# Shaping a helical minibinder against ribonuclease P protein component 4

A protein surface that mixes hydrophobic side chains, exposed backbone and charged groups poses a chemical problem: a binder must cover the nonpolar parts without stranding polar groups away from water. Our target, ribonuclease P protein component 4 from Nitrososphaeria, presents such a surface across helices, strands and loops. All structures and binding changes here are computed by a model, not measured.

Target sequence: MSFRTKDLARQRVDILIDNALKNARENMGLAQRQALIARRICMKFNIRLPYEKRQLFCRGCKKFIVPGINARVRLGNKPRSVRVKCLGCGHVYLKVVDRKPRC

Starting binder: HSAEERRREREEREREYIDLAIFWLKGWMRWIKRAKMSRGWFLAFRSNYNELMRELEGRVKSERNKRHIQRFKREFERFAREILQ

Computed backbone of the complex, before any changes:
């Protein structure tokens, strides 16, 4: 697969994610479809999203999540962590202090 | 070892915890700015931010770390004014 083709796919993924964020409040259905398409492009072209974009997806149900709309972020005690709860499926993902974010 | 050494270790653990939370929040602030998100979305995010800050402030005992949190809160308030203008 050429670097040019993969770069174009990355650009499409970025546009789709940005649009999903813009639509999340007023049209979550469209936001979910845009995010799903972005994920499928990543799978097809073997694109690994940077950490910041990966946190927009539930680790359990794989749906697009936005804190304050369909996800809630809390602090965890033991281990010291940031807990992300998907309000759609209930999955809780912990970000632990001694873990480095992946690029 | 000593009580002073244990206090210092606690302060370090507090700081790492604060920095993890701030790192996560700053990632979202960048996304909010790039995506030009709706006012309603930002207000929902701000509500979660307020809850997270209350939890963090309730857990932190070090005055140095409390000041660190307050510096970030001022940064967030400036960001919020920019978004809500």
């Amino acid at each position: 697969m050429s670097f040019r083709t993969k770069d174009l796919a990355r650009q499409r993924v970025d546009i789709l994610i940005d649009n999903a964020l813009k639509n999340a409040r007023e049209n979550m259905g469209l936001a979910q479809r845009q995010a799903l398409i972005a994920r499928r492009i990543c799978m097809k072209f073997n694109i690994r999203l940077p950490y910041e974009k990966r946190q927009l997806f539930c680790r359990g149900c794989k749906k697009f999540i936005v804190p304050g709309i369909n996800a809630r972020v809390r602090l965890g005690n033991k281990p010291r962590s940031v807990r992300v709860k998907c309000l759609g499926c209930g999955h809780v993902y912990l970000k632990v202090v001694d873990r480095k974010p992946r690029c | 070892h000593s009580a002073e050494e244990r206090r210092r270790e606690r302060e370090e653990r507090e700081r790492e915890y604060i920095d993890l939370a701030i790192f996560w929040l700053k990632g979202w602030m960048r996304w909010i700015k790039r995506a030009k998100m709706s006012r309603g979305w930002f207000l929902a995010f701000r509500s979660n931010y307020n809850e997270l800050m209350r939890e963090l402030e309730g857990r932190v005992k070090s005055e140095r770390n409390k000041r660190h949190i307050q510096r970030f809160k001022r940064e967030f308030e400036r960001f919020a004014r920019e978004i809500l203008q």

The 85-residue binder faces the target with its first two helices and the loop between them. Each variant carries mutations made on the template, meaning the best binder so far.

## Ala21→Glu + Phe45→Gln

In helix 1, binder Ala21 grazes target Leu75 and Val82, while Phe45 in helix 2 brushes target Pro67 and Gly68. The predicted outcome of mutating both is a large loss of affinity, so the template stands.

No reliable binding arrangement emerges. Polar groups may be costly in these largely nonpolar surroundings, but neither mutation can be blamed alone.

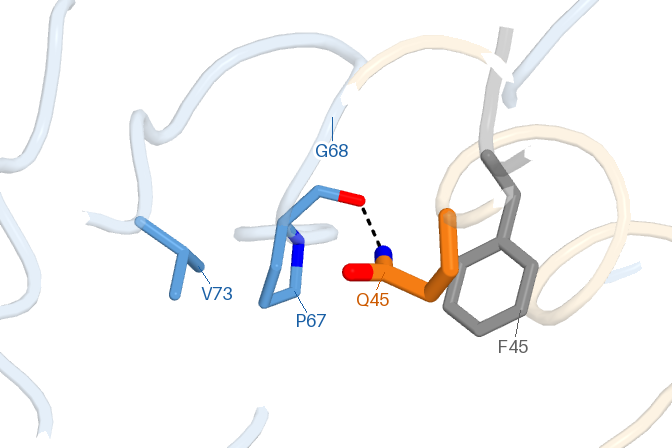
Phe45→Gln beside target Pro67, Gly68 and Val73, with the old side chain gray, the new one orange and target residues blue. Dashes in these pictures mark polar contacts in a single prediction; only those that persist from model to model count as bonds in the text.

## Trp31→Leu

Binder Trp31, in helix 1, lies against target Ile17, Leu21, Lys53 and Leu56. Incorporating leucine is predicted to boost affinity, and this variant becomes the template.

Leu31 rests on target Glu52. Elsewhere, binder Glu16 leaves target Val97, and binder Arg34 loses its salt bridge to target Asp18. These losses do not explain the gain, though a smaller side chain may sit more comfortably against the target's helices.

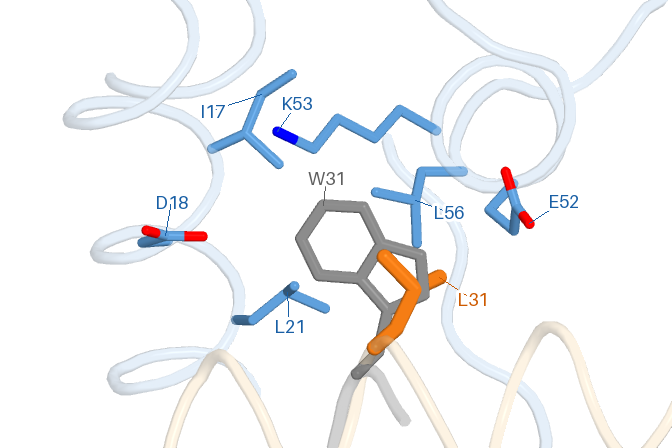
Trp31→Leu among target Ile17, Asp18, Leu21, Glu52, Lys53 and Leu56.

## Arg59→Tyr

From helix 2, binder Arg59 hydrogen-bonds to the backbone of target Leu75 and Gly76 and leans on that leucine. When introduced here, tyrosine has little effect on modelled binding, and the template keeps arginine.

Tyr59 only skims target Arg80, which suggests that the lost hydrogen bonds contribute little net energy.

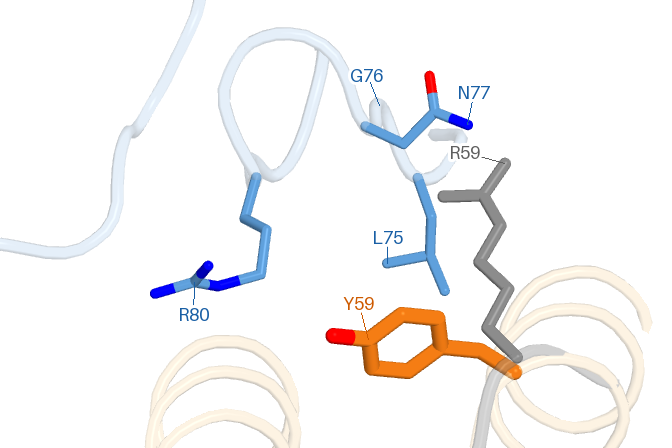
Arg59→Tyr near target Leu75, Gly76, Asn77 and Arg80.

## Arg13→Trp

Binder Arg13, in helix 1, sits near another positive charge, target Arg80. Tryptophan is expected to leave binding about as it is, and is not carried forward.

The indole ring meets target Arg80 and Pro101. Removing the repulsion may achieve little because water already screens it.

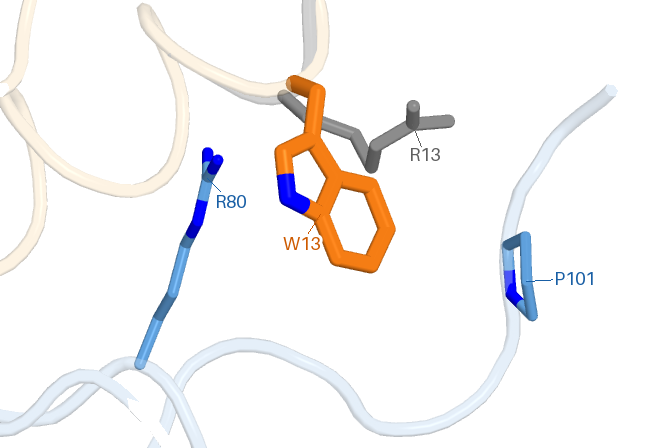
Arg13→Trp with target Arg80 and Pro101.

## Ala35→Leu + Phe45→Met

Binder Ala35, at the end of helix 1, touches target Leu21, and binder Phe45 now rests on target Pro67. The prediction for this pair is a steep loss of affinity, and both are dropped.

The binder cannot be placed with confidence. Leucine may overfill a space suited to alanine, or the ring at position 45 may matter, since both variants lacking it fare poorly.

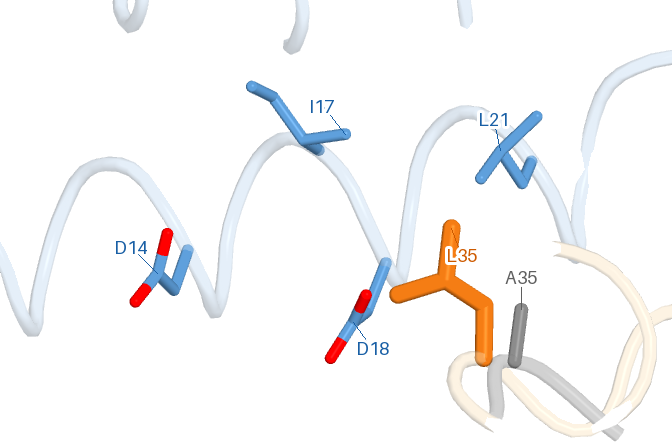
Ala35→Leu, overlaid on the template's pose, with target Asp14, Ile17, Asp18 and Leu21.

## Gly27→Lys

Binder Gly27, in helix 1, makes only glancing contact with target Glu52. Incorporating lysine does not appreciably alter computed affinity, so glycine stays.

Lys27 lies against target Tyr51 without forming a salt bridge to the neighbouring glutamate. A nearby opposite charge does not guarantee an ion pair.

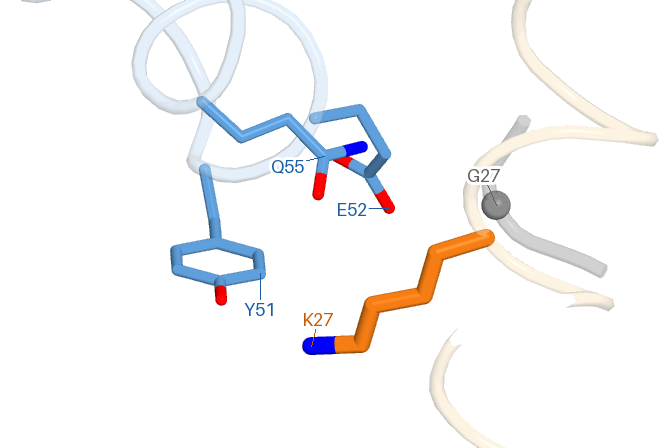
Gly27→Lys beside target Tyr51, Glu52 and Gln55.

## Glu9→Arg + Tyr17→Leu

Both positions belong to binder helix 1. Glu9 has no lasting target contact, whereas Tyr17 touches target Leu75, Arg80 and Ser81 and hydrogen-bonds to the backbone of target Gly76. Introduced together, the mutations improve predicted binding, and both enter the template.

Arg9 also lacks a steady partner. Leu17 keeps contact with target Leu75 and Ser81, and binder Glu16 regains target Val97. Compact leucine may fit this patch better, although an electrostatic or helix-stabilizing contribution from Arg9 cannot be separated out.

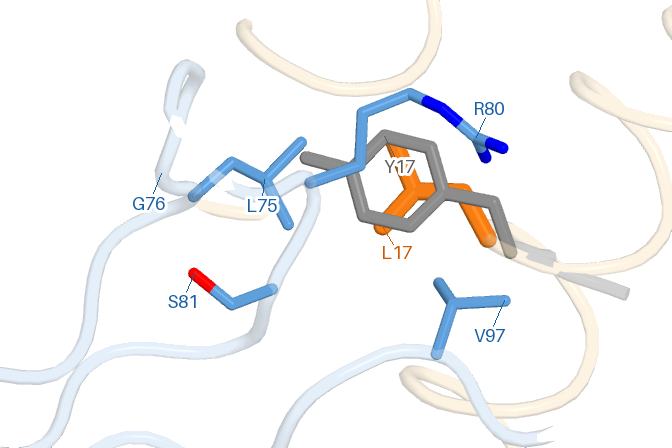
Tyr17→Leu among target Leu75, Gly76, Arg80, Ser81 and Val97.

## Lys36→Leu + Ala44→Phe

Lys36, in the binder's loop, just reaches target Lys22, while Ala44 in helix 2 sits against target Gly68. The pair is expected to weaken binding greatly and is set aside.

The model finds no dependable pose. A plausible cause is that a phenyl ring cannot fit where a methyl group meets the target's backbone, though the loop mutation may contribute.

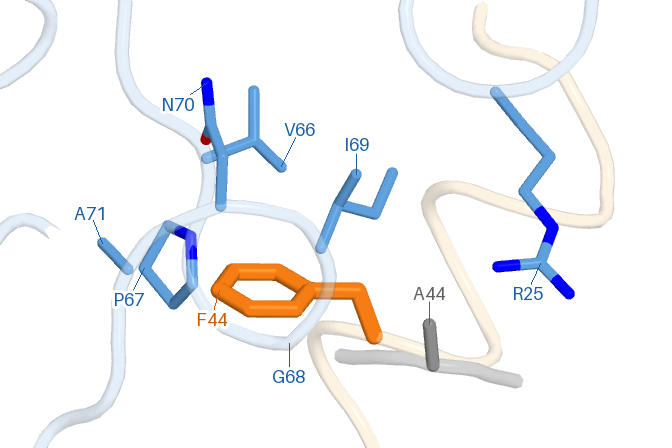
Ala44→Phe, overlaid on the template's pose, with target Arg25 and Val66 through Ala71.

## Trp24→Lys

Binder Trp24, in helix 1, contacts target Pro67, Val73 and Lys95. For lysine, the predicted outcome is a gain of affinity, giving a new template.

Lys24 hydrogen-bonds to target Tyr51 and Gln55 and lies along target Val82. Among other shifts, binder Trp28 exchanges target Leu56 for Val73 and Val84. A slimmer, flexible chain at position 24 may let this neighbouring ring settle against the target's strands.

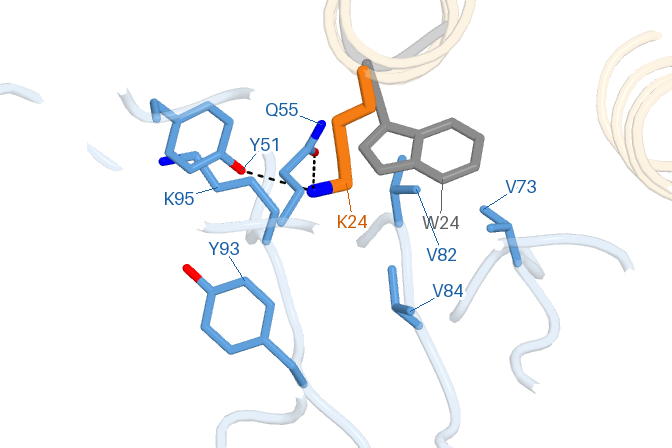
Trp24→Lys among target Tyr51, Gln55, Val73, Val82, Val84, Tyr93 and Lys95.

## Glu12→Arg

Binder Glu12, in helix 1, has no persistent partner on the target. Incorporating arginine leaves predicted affinity essentially unaltered, and the template keeps glutamate.

Arg12 finds no partner either, so the charge reversal probably takes place in solvent.

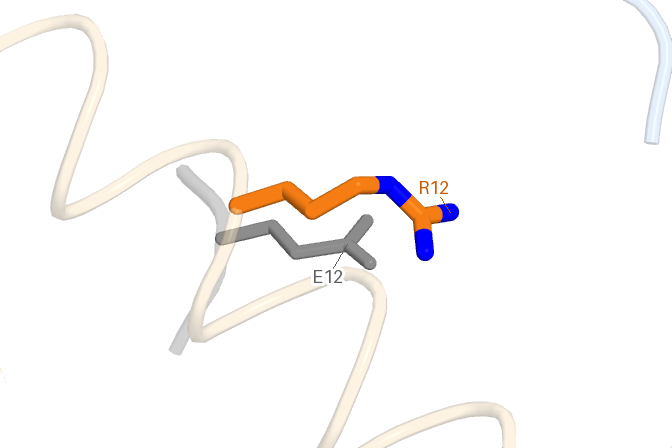
Glu12→Arg, with no target residue near enough to draw.

## Trp28→Gln

From helix 1, binder Trp28 spans target Gln55, Pro67, Val73 and Val84. When introduced here, glutamine severely impairs modelled binding, so tryptophan remains.

Gln28 retains only target Pro67. Binder Leu20, Lys24 and Phe45 also lose their contacts with target Val97, Val82 and Pro67, respectively. The broad indole ring seems to be a hydrophobic anchor that supports the packing around it.

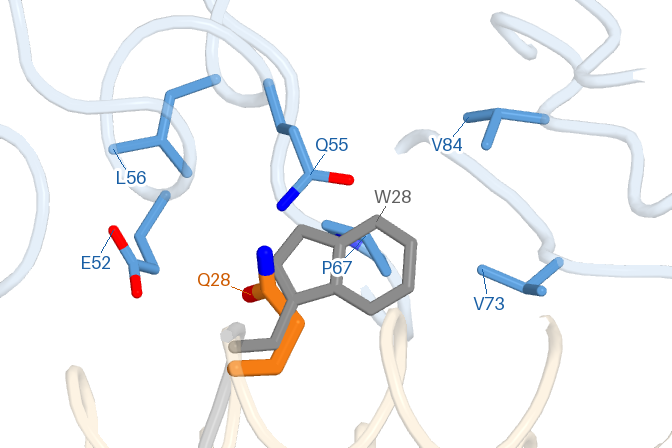
Trp28→Gln among target Glu52, Gln55, Leu56, Pro67, Val73 and Val84.

## Leu17→Met + Leu52→Gly

Binder Leu17 touches target Leu75, Ser81 and Val97, while Leu52 in helix 2 covers target Val73, Arg74 and Leu75. Mutating both is expected to weaken binding sharply, and the leucines stay.

Met17 keeps only target Val97, Gly52 scarcely reaches the strand, and binder Trp28 slips off target Val73 and Val84. Glycine probably leaves a cavity and loosens its helix, but methionine's share of the loss is unknown.

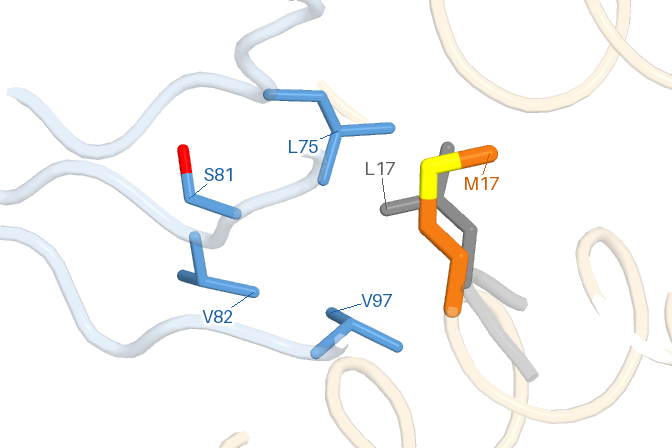
Leu17→Met beside target Leu75, Ser81, Val82 and Val97.

## Leu31→Phe

Binder Leu31 now nestles against target Glu52, Lys53 and Leu56. With phenylalanine, the computed outcome is a large loss of affinity, and the template is unchanged.

Phe31 contacts target Leu21 and Leu56, while binder Leu20 loses target Val97 and binder Trp28 loses target Val84. Leucine outranks both aromatic residues here, suggesting that a bulky ring disturbs the seating of helix 1.

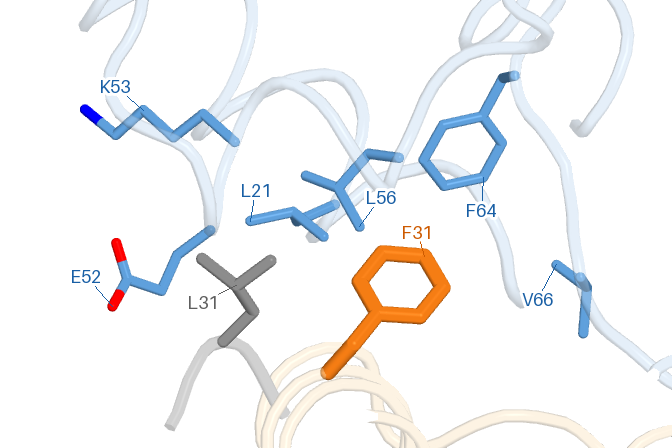
Leu31→Phe among target Leu21, Glu52, Lys53, Leu56, Phe64 and Val66.

## Arg34→Met

Late in helix 1, binder Arg34 again forms a salt bridge with target Asp18, despite the like charge of target Lys53 nearby. Incorporating methionine is predicted to reduce affinity greatly, so arginine is retained.

Met34 merely brushes target Lys53, and binder Trp28 loses target Val84. The ion pair apparently outweighs the repulsion, and a neutral chain cannot replace it.

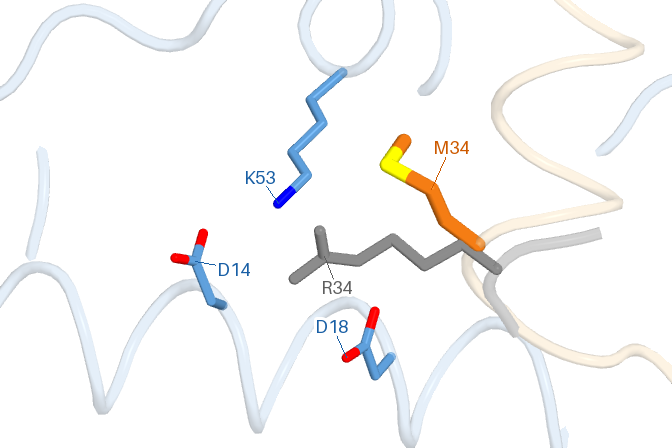
Arg34→Met near target Asp14, Asp18 and Lys53.

## Trp41→Gly

Early in helix 2, binder Trp41 lies on target Val66 and Ile69. When introduced into this binder, glycine improves predicted binding and joins the template.

Gly41 hardly touches target Arg25 and Ile69, but contacts appear elsewhere. Binder Lys24 gains a backbone hydrogen bond to target Gln55, binder Ala35 meets target Asp18, and binder Asn48 hydrogen-bonds to the backbone of target Gly68. Removing the ring may let both helices approach more closely.

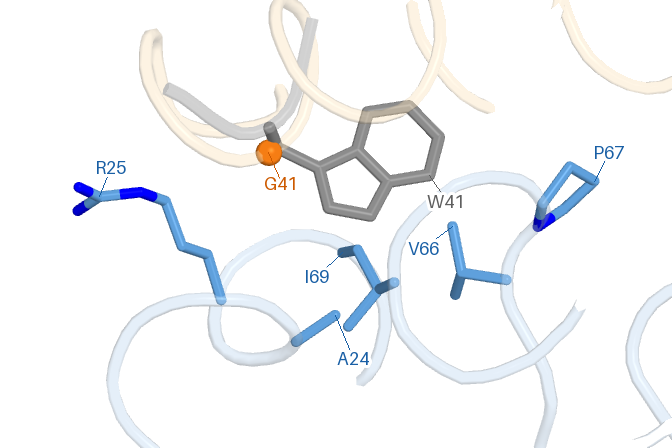
Trp41→Gly beside target Ala24, Arg25, Val66, Pro67 and Ile69.

## Lys24→Met

Binder Lys24 hydrogen-bonds to target Tyr51 and Gln55 and touches target Val82. Methionine is expected to leave binding much the same, so lysine stays.

Met24 contacts target Val82 and Lys95 without those hydrogen bonds. Lysine's advantage over tryptophan therefore probably owes more to shape than to charge.

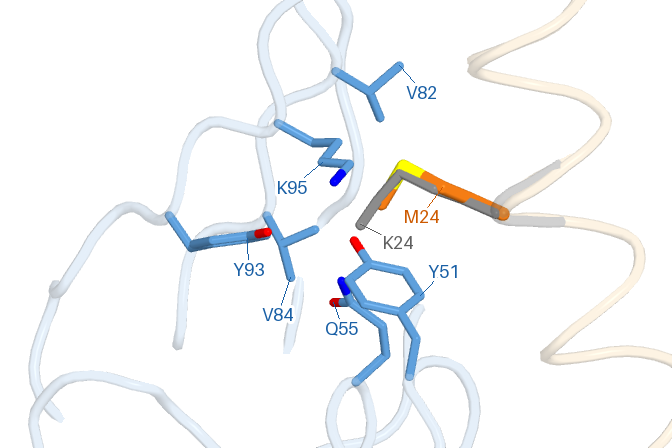
Lys24→Met among target Tyr51, Gln55, Val82, Val84, Tyr93 and Lys95.

## Lys36→Asp

Binder Lys36, in the loop, sits at the fringe of target Lys22. The predicted outcome for aspartate is no real change in affinity, and it is not adopted.

Asp36 is just as loosely engaged. This tolerance hints, without proving it, that Ala44→Phe drives the loss seen when paired with Lys36→Leu.

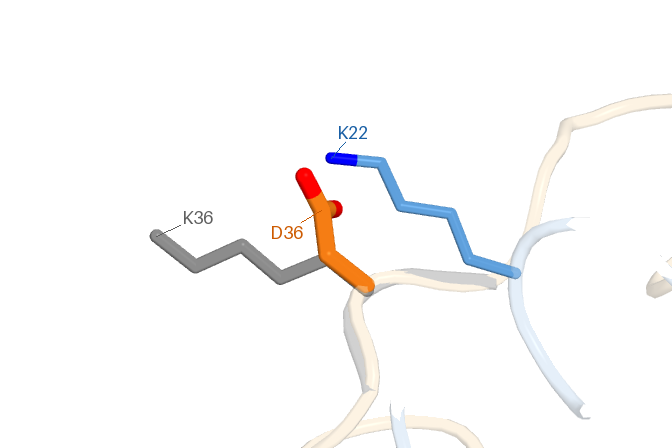
Lys36→Asp near target Lys22.

## The resulting design

The best design carries Glu9→Arg + Tyr17→Leu + Trp24→Lys + Trp31→Leu + Trp41→Gly. Its predicted binding is far better than that of the starting binder, and its interface is modelled with confidence.

Final binder: HSAEERRRRREERERELIDLAIFKLKGWMRLIKRAKMSRGGFLAFRSNYNELMRELEGRVKSERNKRHIQRFKREFERFAREILQ

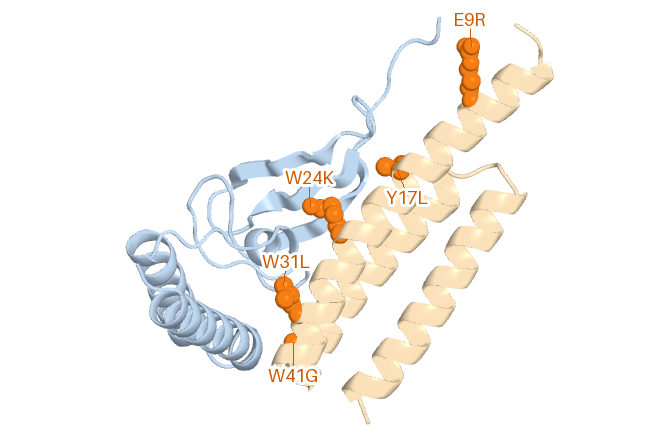
The final complex, with the target pale blue, the binder pale orange and side chains that differ from the start as orange spheres.

## What this target wants from a binder

The predictions favor a large aromatic anchor at binder position 28, against target Pro67, Val73 and Val84, and arginine at 34, paired with target Asp14 and Asp18. Around these they favor less bulk: leucine at 31, a flexible lysine or methionine at 24, and glycine over tryptophan at 41.

Paired mutations give less certain support for binder leucines at 17 and 52 around target Leu75, phenylalanine at 45, and small alanines at 21, 35 and 44. The single mutations at binder positions 12, 13, 27, 36 and 59 make little predicted difference.

The models argue against stripping the anchor, neutralizing position 34 or placing an aromatic ring at 31. On this surface, a large side chain appears useful only where it leaves its neighbours room to reach the target.